The binder covered a largely helical surface of a ParB/Spo0J HTH domain-containing protein, where lysines and arginines lie among small and nonpolar residues. The target sequence, which may represent a single domain of that protein, was: MMKAETAAKKLGILLSAAPDSFTAEPISREQLDGILADPPAWLVELRANGPHPRPVVAARLGVSISGLNRAEMTEPLTTAEIKHLLETKPQWLVVERATQHEVREEQIRVKNAQAGKEALAKEAAKKDSSKKHTK

The starting design, an 85-residue minibinder, was: SIIERIREMKEERVEEILNLKEKYDEDEIEDKFDELWNQFYYEALDVVTKYMDDEESEEEKEELEEIYEIMQEIQYLYEELYLYR

A model of the two together, with the target as the first chain:
């Protein structure tokens, strides 16, 4: 048996938006496996339209969870509300997206620098072997 | 590893995103992207959380964070390709 909150996290849905029958009692792994194997209409609807948990909202908006907190975005959002925000681009969203975009670009530069270091190490090893032949 | 599997799944989805304009009319692309984003997110989530219980491991936390980062990358990729042309 697992807590309803844990099951909702595994399903990627907002617990407070799930039907009372799902939230009333702890859920067995077998019950959860059954839901995943044959998703009921309420789950299909929640996954498609929300209201969504904060990680989904942050990911769709291109902001950090900290960025949501700074903007005082405390309420769950539906897919339609997320799309509306992306269309209207309020100032807080523009600022937080720019912040997160800079963080992502830096993470990519770090990954590329590491890959480049590995490639240079391989090339140096090849040159050492070739140098032996040229002498 | 589960992170390698998720990254492989990402590469397949990136290919699908790159090809949306070849398969769909301009007015359909947003809906098709939303479908792909949702399909991938929940597929990746199912892979990571398959054996997860009330006590989340540090490995599972890292894997969930990787999904979050990938989903943001995919959203930004879509925007760069189709909204700011």
């Amino acid at each position: 048996m697992m807590k309803a909150e844990t099951a909702a996290k595994k399903l990627g849905i907002l617990l407070s938006a799930a039907p009372d029958s799902f939230t009333a009692e702890p859920i067995s792994r077998e019950q959860l496996d059954g839901i995943l194997a044959d998703p009921p209409a309420w789950l299909v609807e929640l996954r498609a339209n929300g209201p969504h948990p904060r990680p989904v909202v942050a990911a769709r908006l291109g902001v950090s969870i900290s960025g949501l907190n700074r903007a005082e975005m405390t309420e769950p959002l539906t897919t339609a509300e997320i799309k509306h925000l992306l269309e209207t681009k309020p100032q807080w969203l523009v600022v937080e997206r720019a912040t997160q975009h800079e963080v992502r670009e830096e993470q990519i530069r770090v990954k590329n620098a590491q890959a480049g270091k590995e490639a240079l190490a391989k090339e140096a090893a090849k040159k050492d072997s070739s140098k032996k032949h040229t002498k | 590893s589960i992170i390698e599997r998720i990254r492989e799944m990402k590469e397949e989805r990136v290919e699908e995103i790159l090809n949306l304009k070849e398969k769909y009319d301009e007015d359909e692309i947003e809906d098709k992207f939303d479908e792909l984003w949702n399909q991938f997110y929940y597929e990746a989530l199912d892979v990571v959380t398959k054996y997860m219980d009330d006590e989340e491991s540090e490995e599972e936390k890292e894997e969930l964070e990787e999904i979050y980062e990938i989903m943001q990358e995919i959203q930004y990729l879509y925007e760069e390709l189709y909204l700011y042309r």

All structures and binding outcomes described here were computed, and none was measured.

In the starting model, the binder's second helix ran from target K83 past R60, V56 and R47 to K10. The following loop lay beside the target's N-terminal residues, and the third helix reached from target A58 and A59 to R97 and R104. Each step made one swap in the binder and was compared with the running best, initially the starting design.

The first step was T49->Q, in the second helix. The threonine rested against target K10 and hydrogen-bonded to it through the backbone. Carrying T49->Q, the binder was predicted to attach less firmly. The glutamine still touched K10, reached target L32 and L36 and hydrogen-bonded to R29, but the backbone bonds from binder positions 49 and 50 to K10 disappeared. The longer side chain may have disturbed the close fit around that lysine.

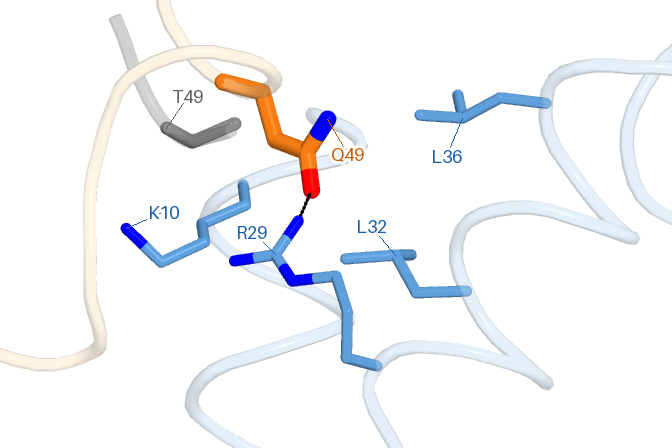
T49->Q beside target K10, R29, L32 and L36, with the old side chain in gray, the new one in orange and target residues in blue. These views use one predicted model apiece and draw its polar contacts as dashes; some don't hold up in repeat predictions, and the text doesn't count them.

Y42->D replaced a second-helix tyrosine that lay against target G12 and R47 and hydrogen-bonded to the G12 backbone. The swap lowered the predicted affinity. The aspartate formed a salt bridge with R47 but did not reach G12, and binder L45 lost contact with target K10. A charge pair was apparently an inadequate substitute for the broad face of a ring.

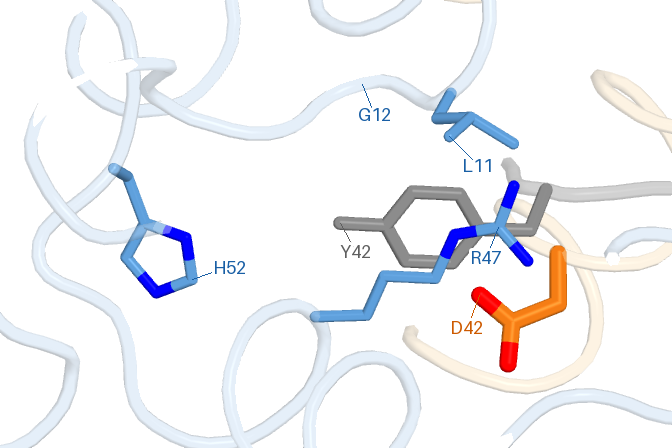
Y42->D with target L11, G12, R47 and H52.

In the third helix, E73->R reversed the charge of a residue that leaned on target R104 and formed a salt bridge with it. Against the running best, E73->R was predicted to give a poorer binder. The arginine found no stable partner on the target, plausibly because R104 repelled it.

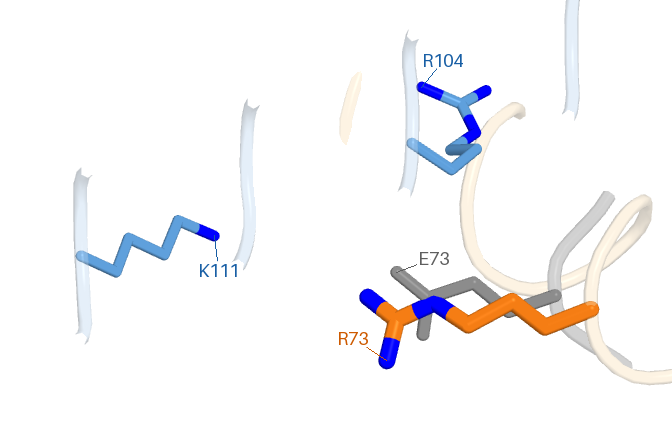
E73->R with target R104 and K111.

W37->F shortened an aromatic side chain of the second helix that contacted target V56, A59 and R60. Its computed effect on binding was favorable, and the variant became the running best. The phenylalanine retained only R60, while binder M71 gained contact with target V56, Y68 with P55, and Y41 with G12. The smaller ring may have let these neighbors settle onto the surface, although some polar contacts were lost elsewhere.

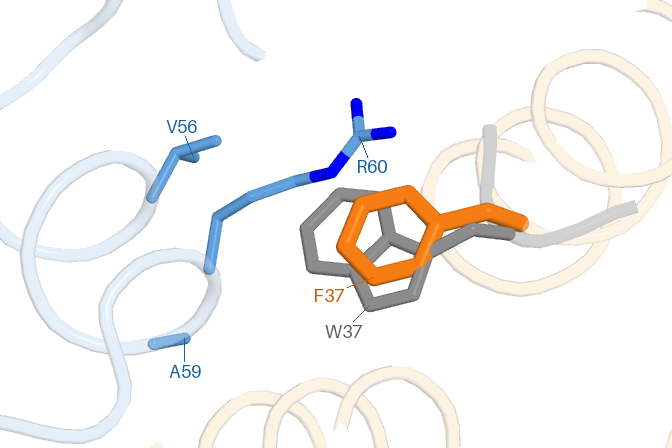
W37->F with target V56, A59 and R60.

With F37 in place, the next swap was Y42->E. The tyrosine still covered target G12 and R47, its hydrogen bond now going to the R47 backbone. Compared with the running best, the predicted binding was far worse. The glutamate touched only R47, without a salt bridge, and binder L45 again lost target K10. As with aspartate, an acid seemed unable to replace the ring's coverage.

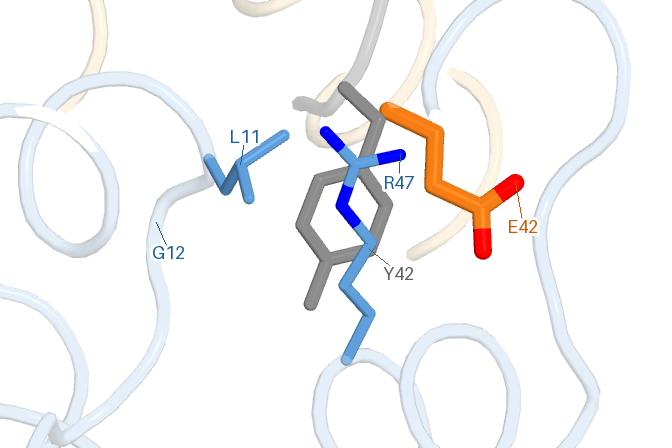
Y42->E with target L11, G12 and R47.

Y76->E altered a third-helix residue that sat against target G62 and hydrogen-bonded to its backbone. The Y76->E variant showed much poorer binding in the model, even though the glutamate gained a hydrogen bond to target H101 and a salt bridge with R104. The position may need nonpolar surface, and the cost of drawing a carboxylate out of water could have outweighed the new bonds.

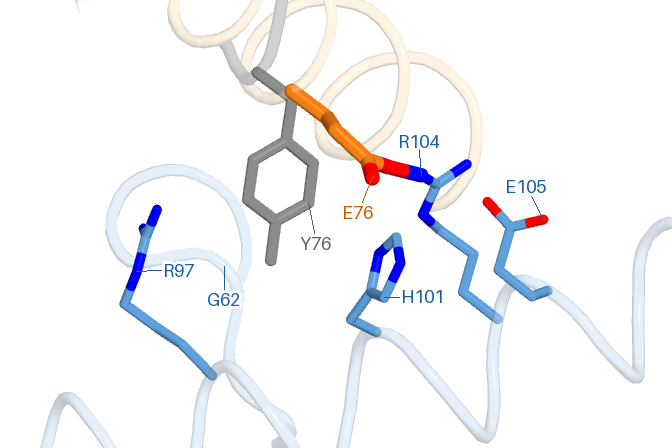
Y76->E with target G62, R97, H101, R104 and E105.

E73->Q neutralized the glutamate paired with target R104 while preserving its approximate shape. With this swap, the binder was expected to attach about as firmly as before, and E73 was retained. The glutamine only grazed R104. Taken with the arginine result, this suggested that the salt bridge added little, whereas a positive charge there was costly.

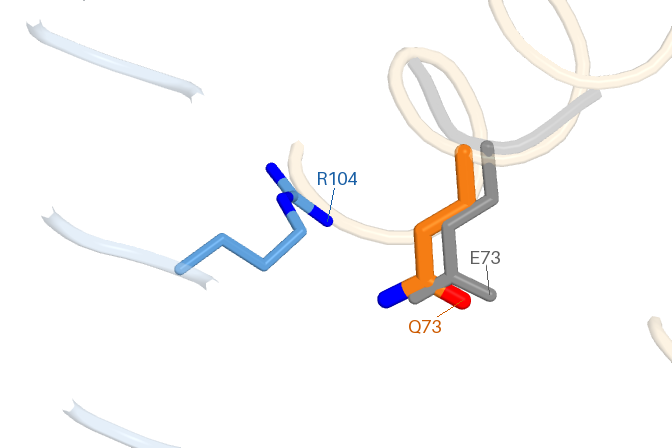
E73->Q with target R104.

Y68->N removed a third-helix ring that rested on target P55. The change reduced the computed affinity. The asparagine made only faint contact with target P55, A58, A59 and V63, and binder M71 lost its contact with V56. Aromatic rings stack well against proline, and a short amide probably could not cover this nonpolar patch.

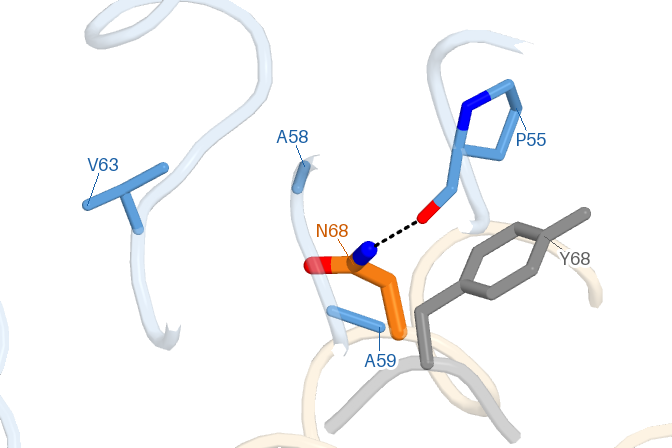
Y68->N with target P55, A58, A59 and V63.

Y42->A cut back to a methyl group the side chain that spanned target G12 and R47. Relative to the running best, it was predicted to leave a weaker binder. The alanine scarcely reached R47, and binder L45 once more lost target K10. Since no charge was introduced, the missing ring probably explained part of the losses with the two acids as well.

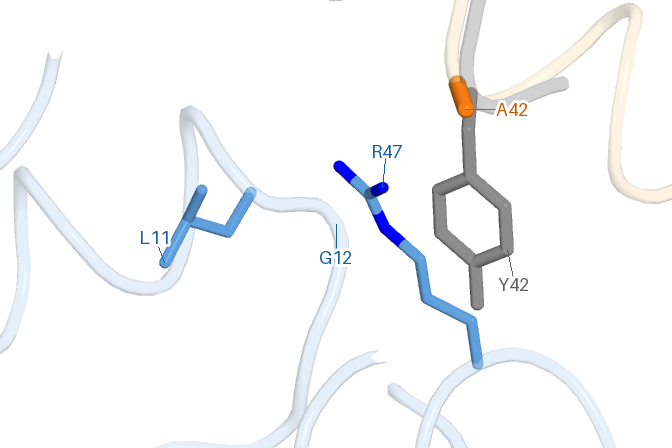
Y42->A with target L11, G12 and R47.

Y68->E put an acid in place of the tyrosine lying on target P55. For binding to the target, the swap was predicted to be strongly unfavorable. The glutamate merely brushed P55, and binder Y41 lost contact with target G12. The penalty exceeded that of asparagine, perhaps because loss of the ring was compounded by an unpaired charge beside a nonpolar surface.

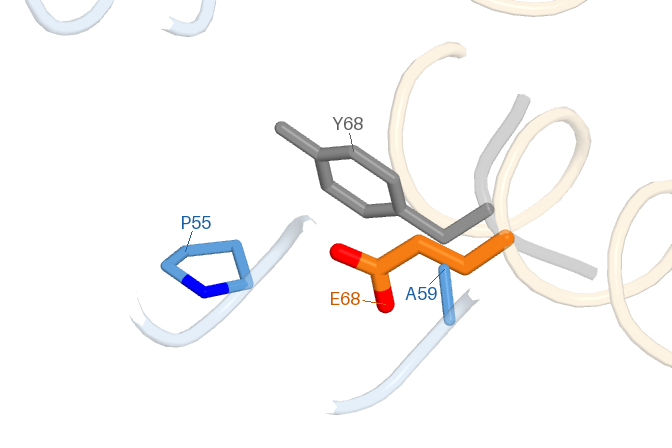
Y68->E with target P55 and A59.

In the loop between the second and third helices, E56->Q neutralized a binder glutamate that formed a salt bridge with target K9. The modelled binding came out worse than that of the running best. The glutamine held no lasting contact, and binder M52 also lost touch with K9. Unlike the pair at position 73, this salt bridge appeared to matter, possibly by holding the loop against the target.

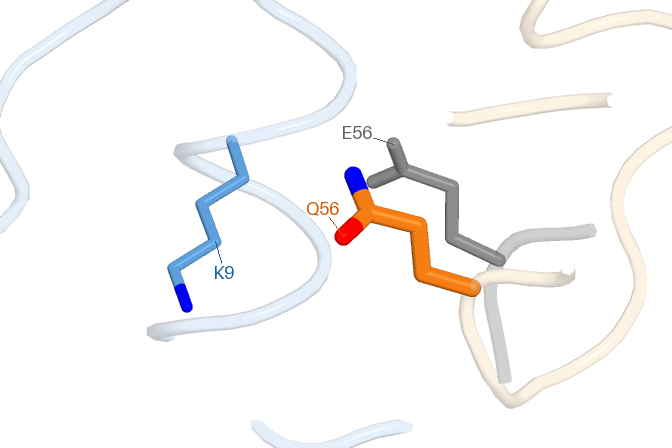
E56->Q with target K9.

L45->W enlarged a second-helix side chain that lay against target K10. The L45->W variant showed far poorer predicted binding. The tryptophan hydrogen-bonded to the backbone of target K9 and K10 and touched G12, while binder Y41 lost G12 and Y42 shifted its hydrogen bond from R47 to G12. The bulky indole may have crowded its aromatic neighbors, at a cost its own contacts did not repay.

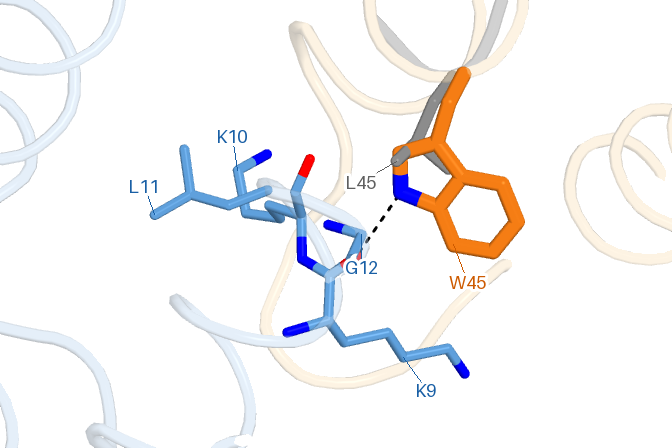
L45->W with target K9, K10, L11 and G12.

Y42->F removed only the hydroxyl from the tyrosine that covered target G12 and R47 and bonded to the R47 backbone. Carrying Y42->F, the binder was predicted to hold the target more firmly, and this design became the running best. The phenylalanine kept both surface contacts without the hydrogen bond, and binder Q72 gained a bond to the target A58 backbone. All the variants at position 42 were consistent with the ring being the useful part; the hydroxyl may have cost more to desolvate than it returned.

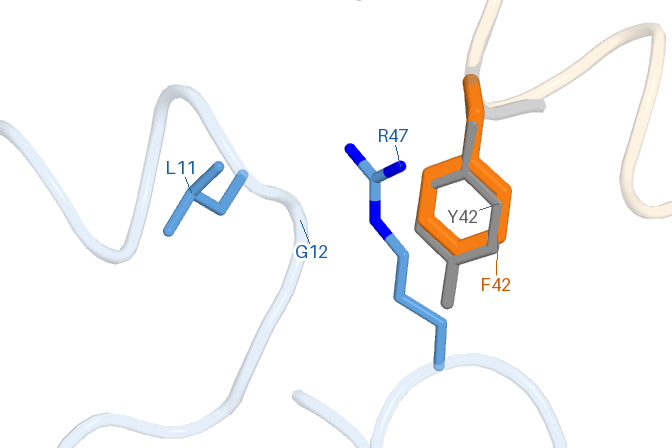
Y42->F with target L11, G12 and R47.

On the design bearing F37 and F42, M71->Q replaced a third-helix methionine in contact with target V56 and A59. The swap sharply lowered the expected affinity. The glutamine kept A59 but lost V56, and binder Y41 lost target G12. Because the two side chains are similar in length, the likely cause was a polar amide at a site suited to nonpolar contact.

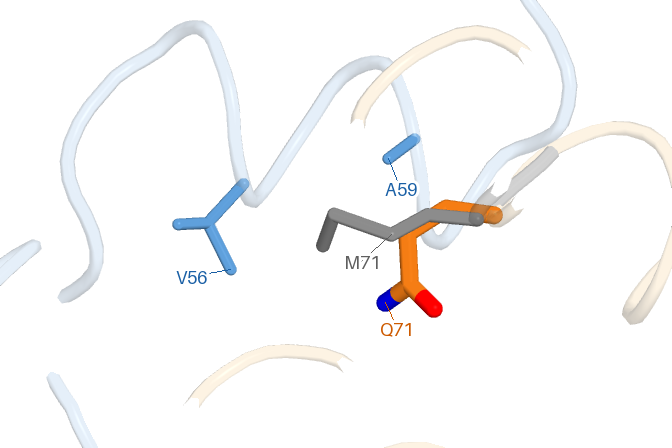
M71->Q with target V56 and A59.

M52->R changed a loop residue that lay along target K9 and K10 and made backbone hydrogen bonds to K10 and R29. Against the running best, it was predicted to yield a much poorer binder. The binder shifted on the target, and the arginine kept only the backbone bond to R29. Methionine can nestle against the hydrocarbon stems of lysines, whereas arginine probably spoiled that fit and added charge repulsion.

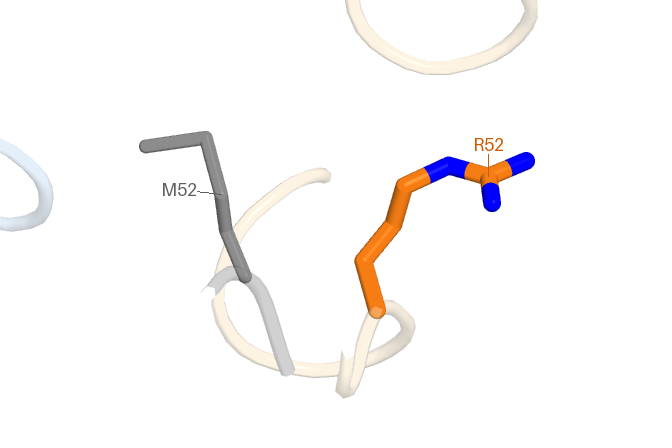
M52->R, with the old binder laid onto the new pose and no target residue close enough to be drawn.

M52->I exchanged the same methionine, beside target K9, K10 and R29, for a branched nonpolar residue. The computed effect was strongly unfavorable. The isoleucine had only marginal contact with K10 and R29, and binder D54 lost contact with target M2. Charge alone therefore seemed insufficient to explain the results at position 52, where methionine's flexible, unbranched shape probably mattered too.

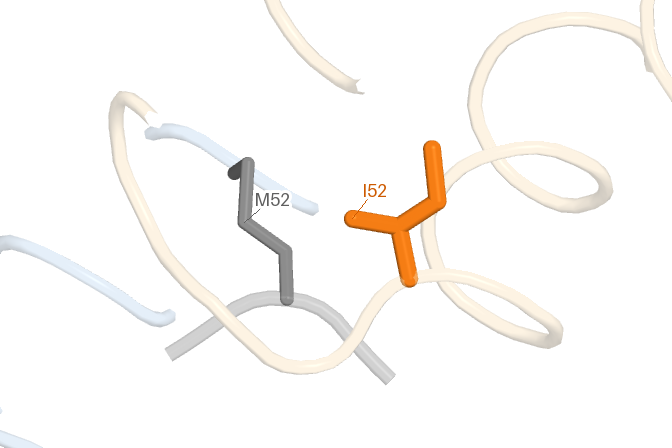
M52->I, with the old binder superposed on the new pose and no target residue near enough to be shown.

Q75->N shortened by one methylene a third-helix side chain that rested on target R60 and hydrogen-bonded to it. Binding was predicted to be worse than for the running best. The asparagine only skimmed target A59, R60 and G62, the binder moved, and its E30 and D34 lost their salt bridges with target K83. Glutamine's reach was apparently needed to engage R60 in the original orientation.

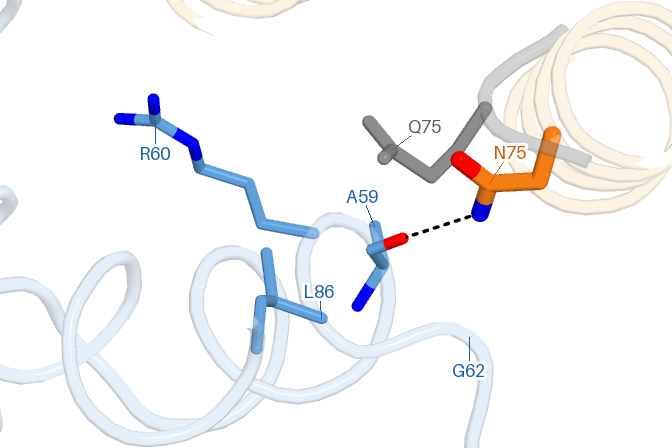
Q75->N with target A59, R60, G62 and L86.

Y76->L placed an aliphatic side chain where the tyrosine, in the model of the running best, now leaned on target H101. The Y76->L variant showed better predicted binding and became the running best. The leucine lay against target R104, and binder R7 came near the like-charged target K111. These contacts did not clearly explain the gain, but the contrast with glutamate suggested that a nonpolar side chain suited the position, perhaps by meeting the hydrocarbon stem of R104.

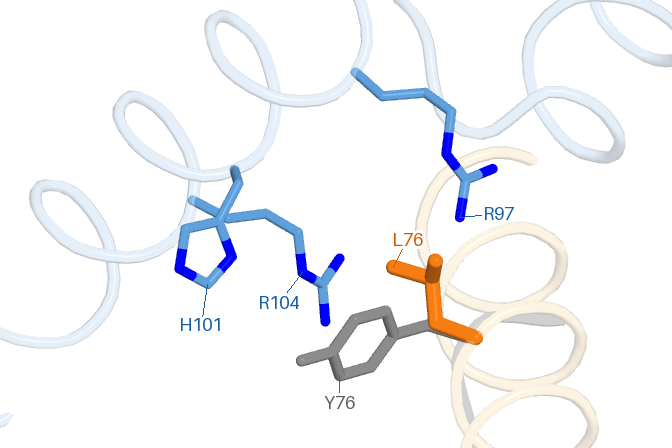
Y76->L with target R97, H101 and R104.

The best design overall carried W37->F, Y42->F and Y76->L. It was predicted to bind far better than the starting design, and its interface was modelled with confidence. Its sequence was: SIIERIREMKEERVEEILNLKEKYDEDEIEDKFDELFNQFYFEALDVVTKYMDDEESEEEKEELEEIYEIMQEIQLLYEELYLYR

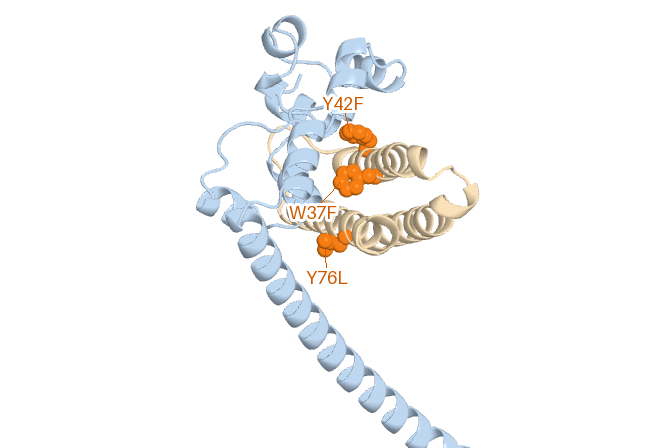
The whole final complex, with the target in pale blue, the binder in pale orange and the side chains that differ from the start as orange spheres.

Although this target surface was rich in positive charge, the predictions favored well-fitted nonpolar side chains at several key binder positions. These were phenylalanine at 37 against target R60, phenylalanine at 42 over G12 and R47, tyrosine at 68 on P55, methionine at 71 on V56, and leucine at 76 against R104. Around target K9 and K10, they favored keeping binder L45, T49 and the flexible M52. The polar contacts that appeared most useful were the salt bridge from binder E56 to target K9 and the hydrogen bond from binder Q75 to target R60, while position 73 accepted either glutamate or glutamine.

The predictions disfavored acids at binder positions 42, 68 and 76, even where a new salt bridge formed, and arginine at 52 or 73, next to the target's own positive charges. They also argued against larger side chains at 45 and 49, branching at 52, small ones at 42 and 68, an amide at 71, and shortening at 75. Overall, they favored nonpolar side chains sized to their sites, supported by polar groups long enough to reach their partners.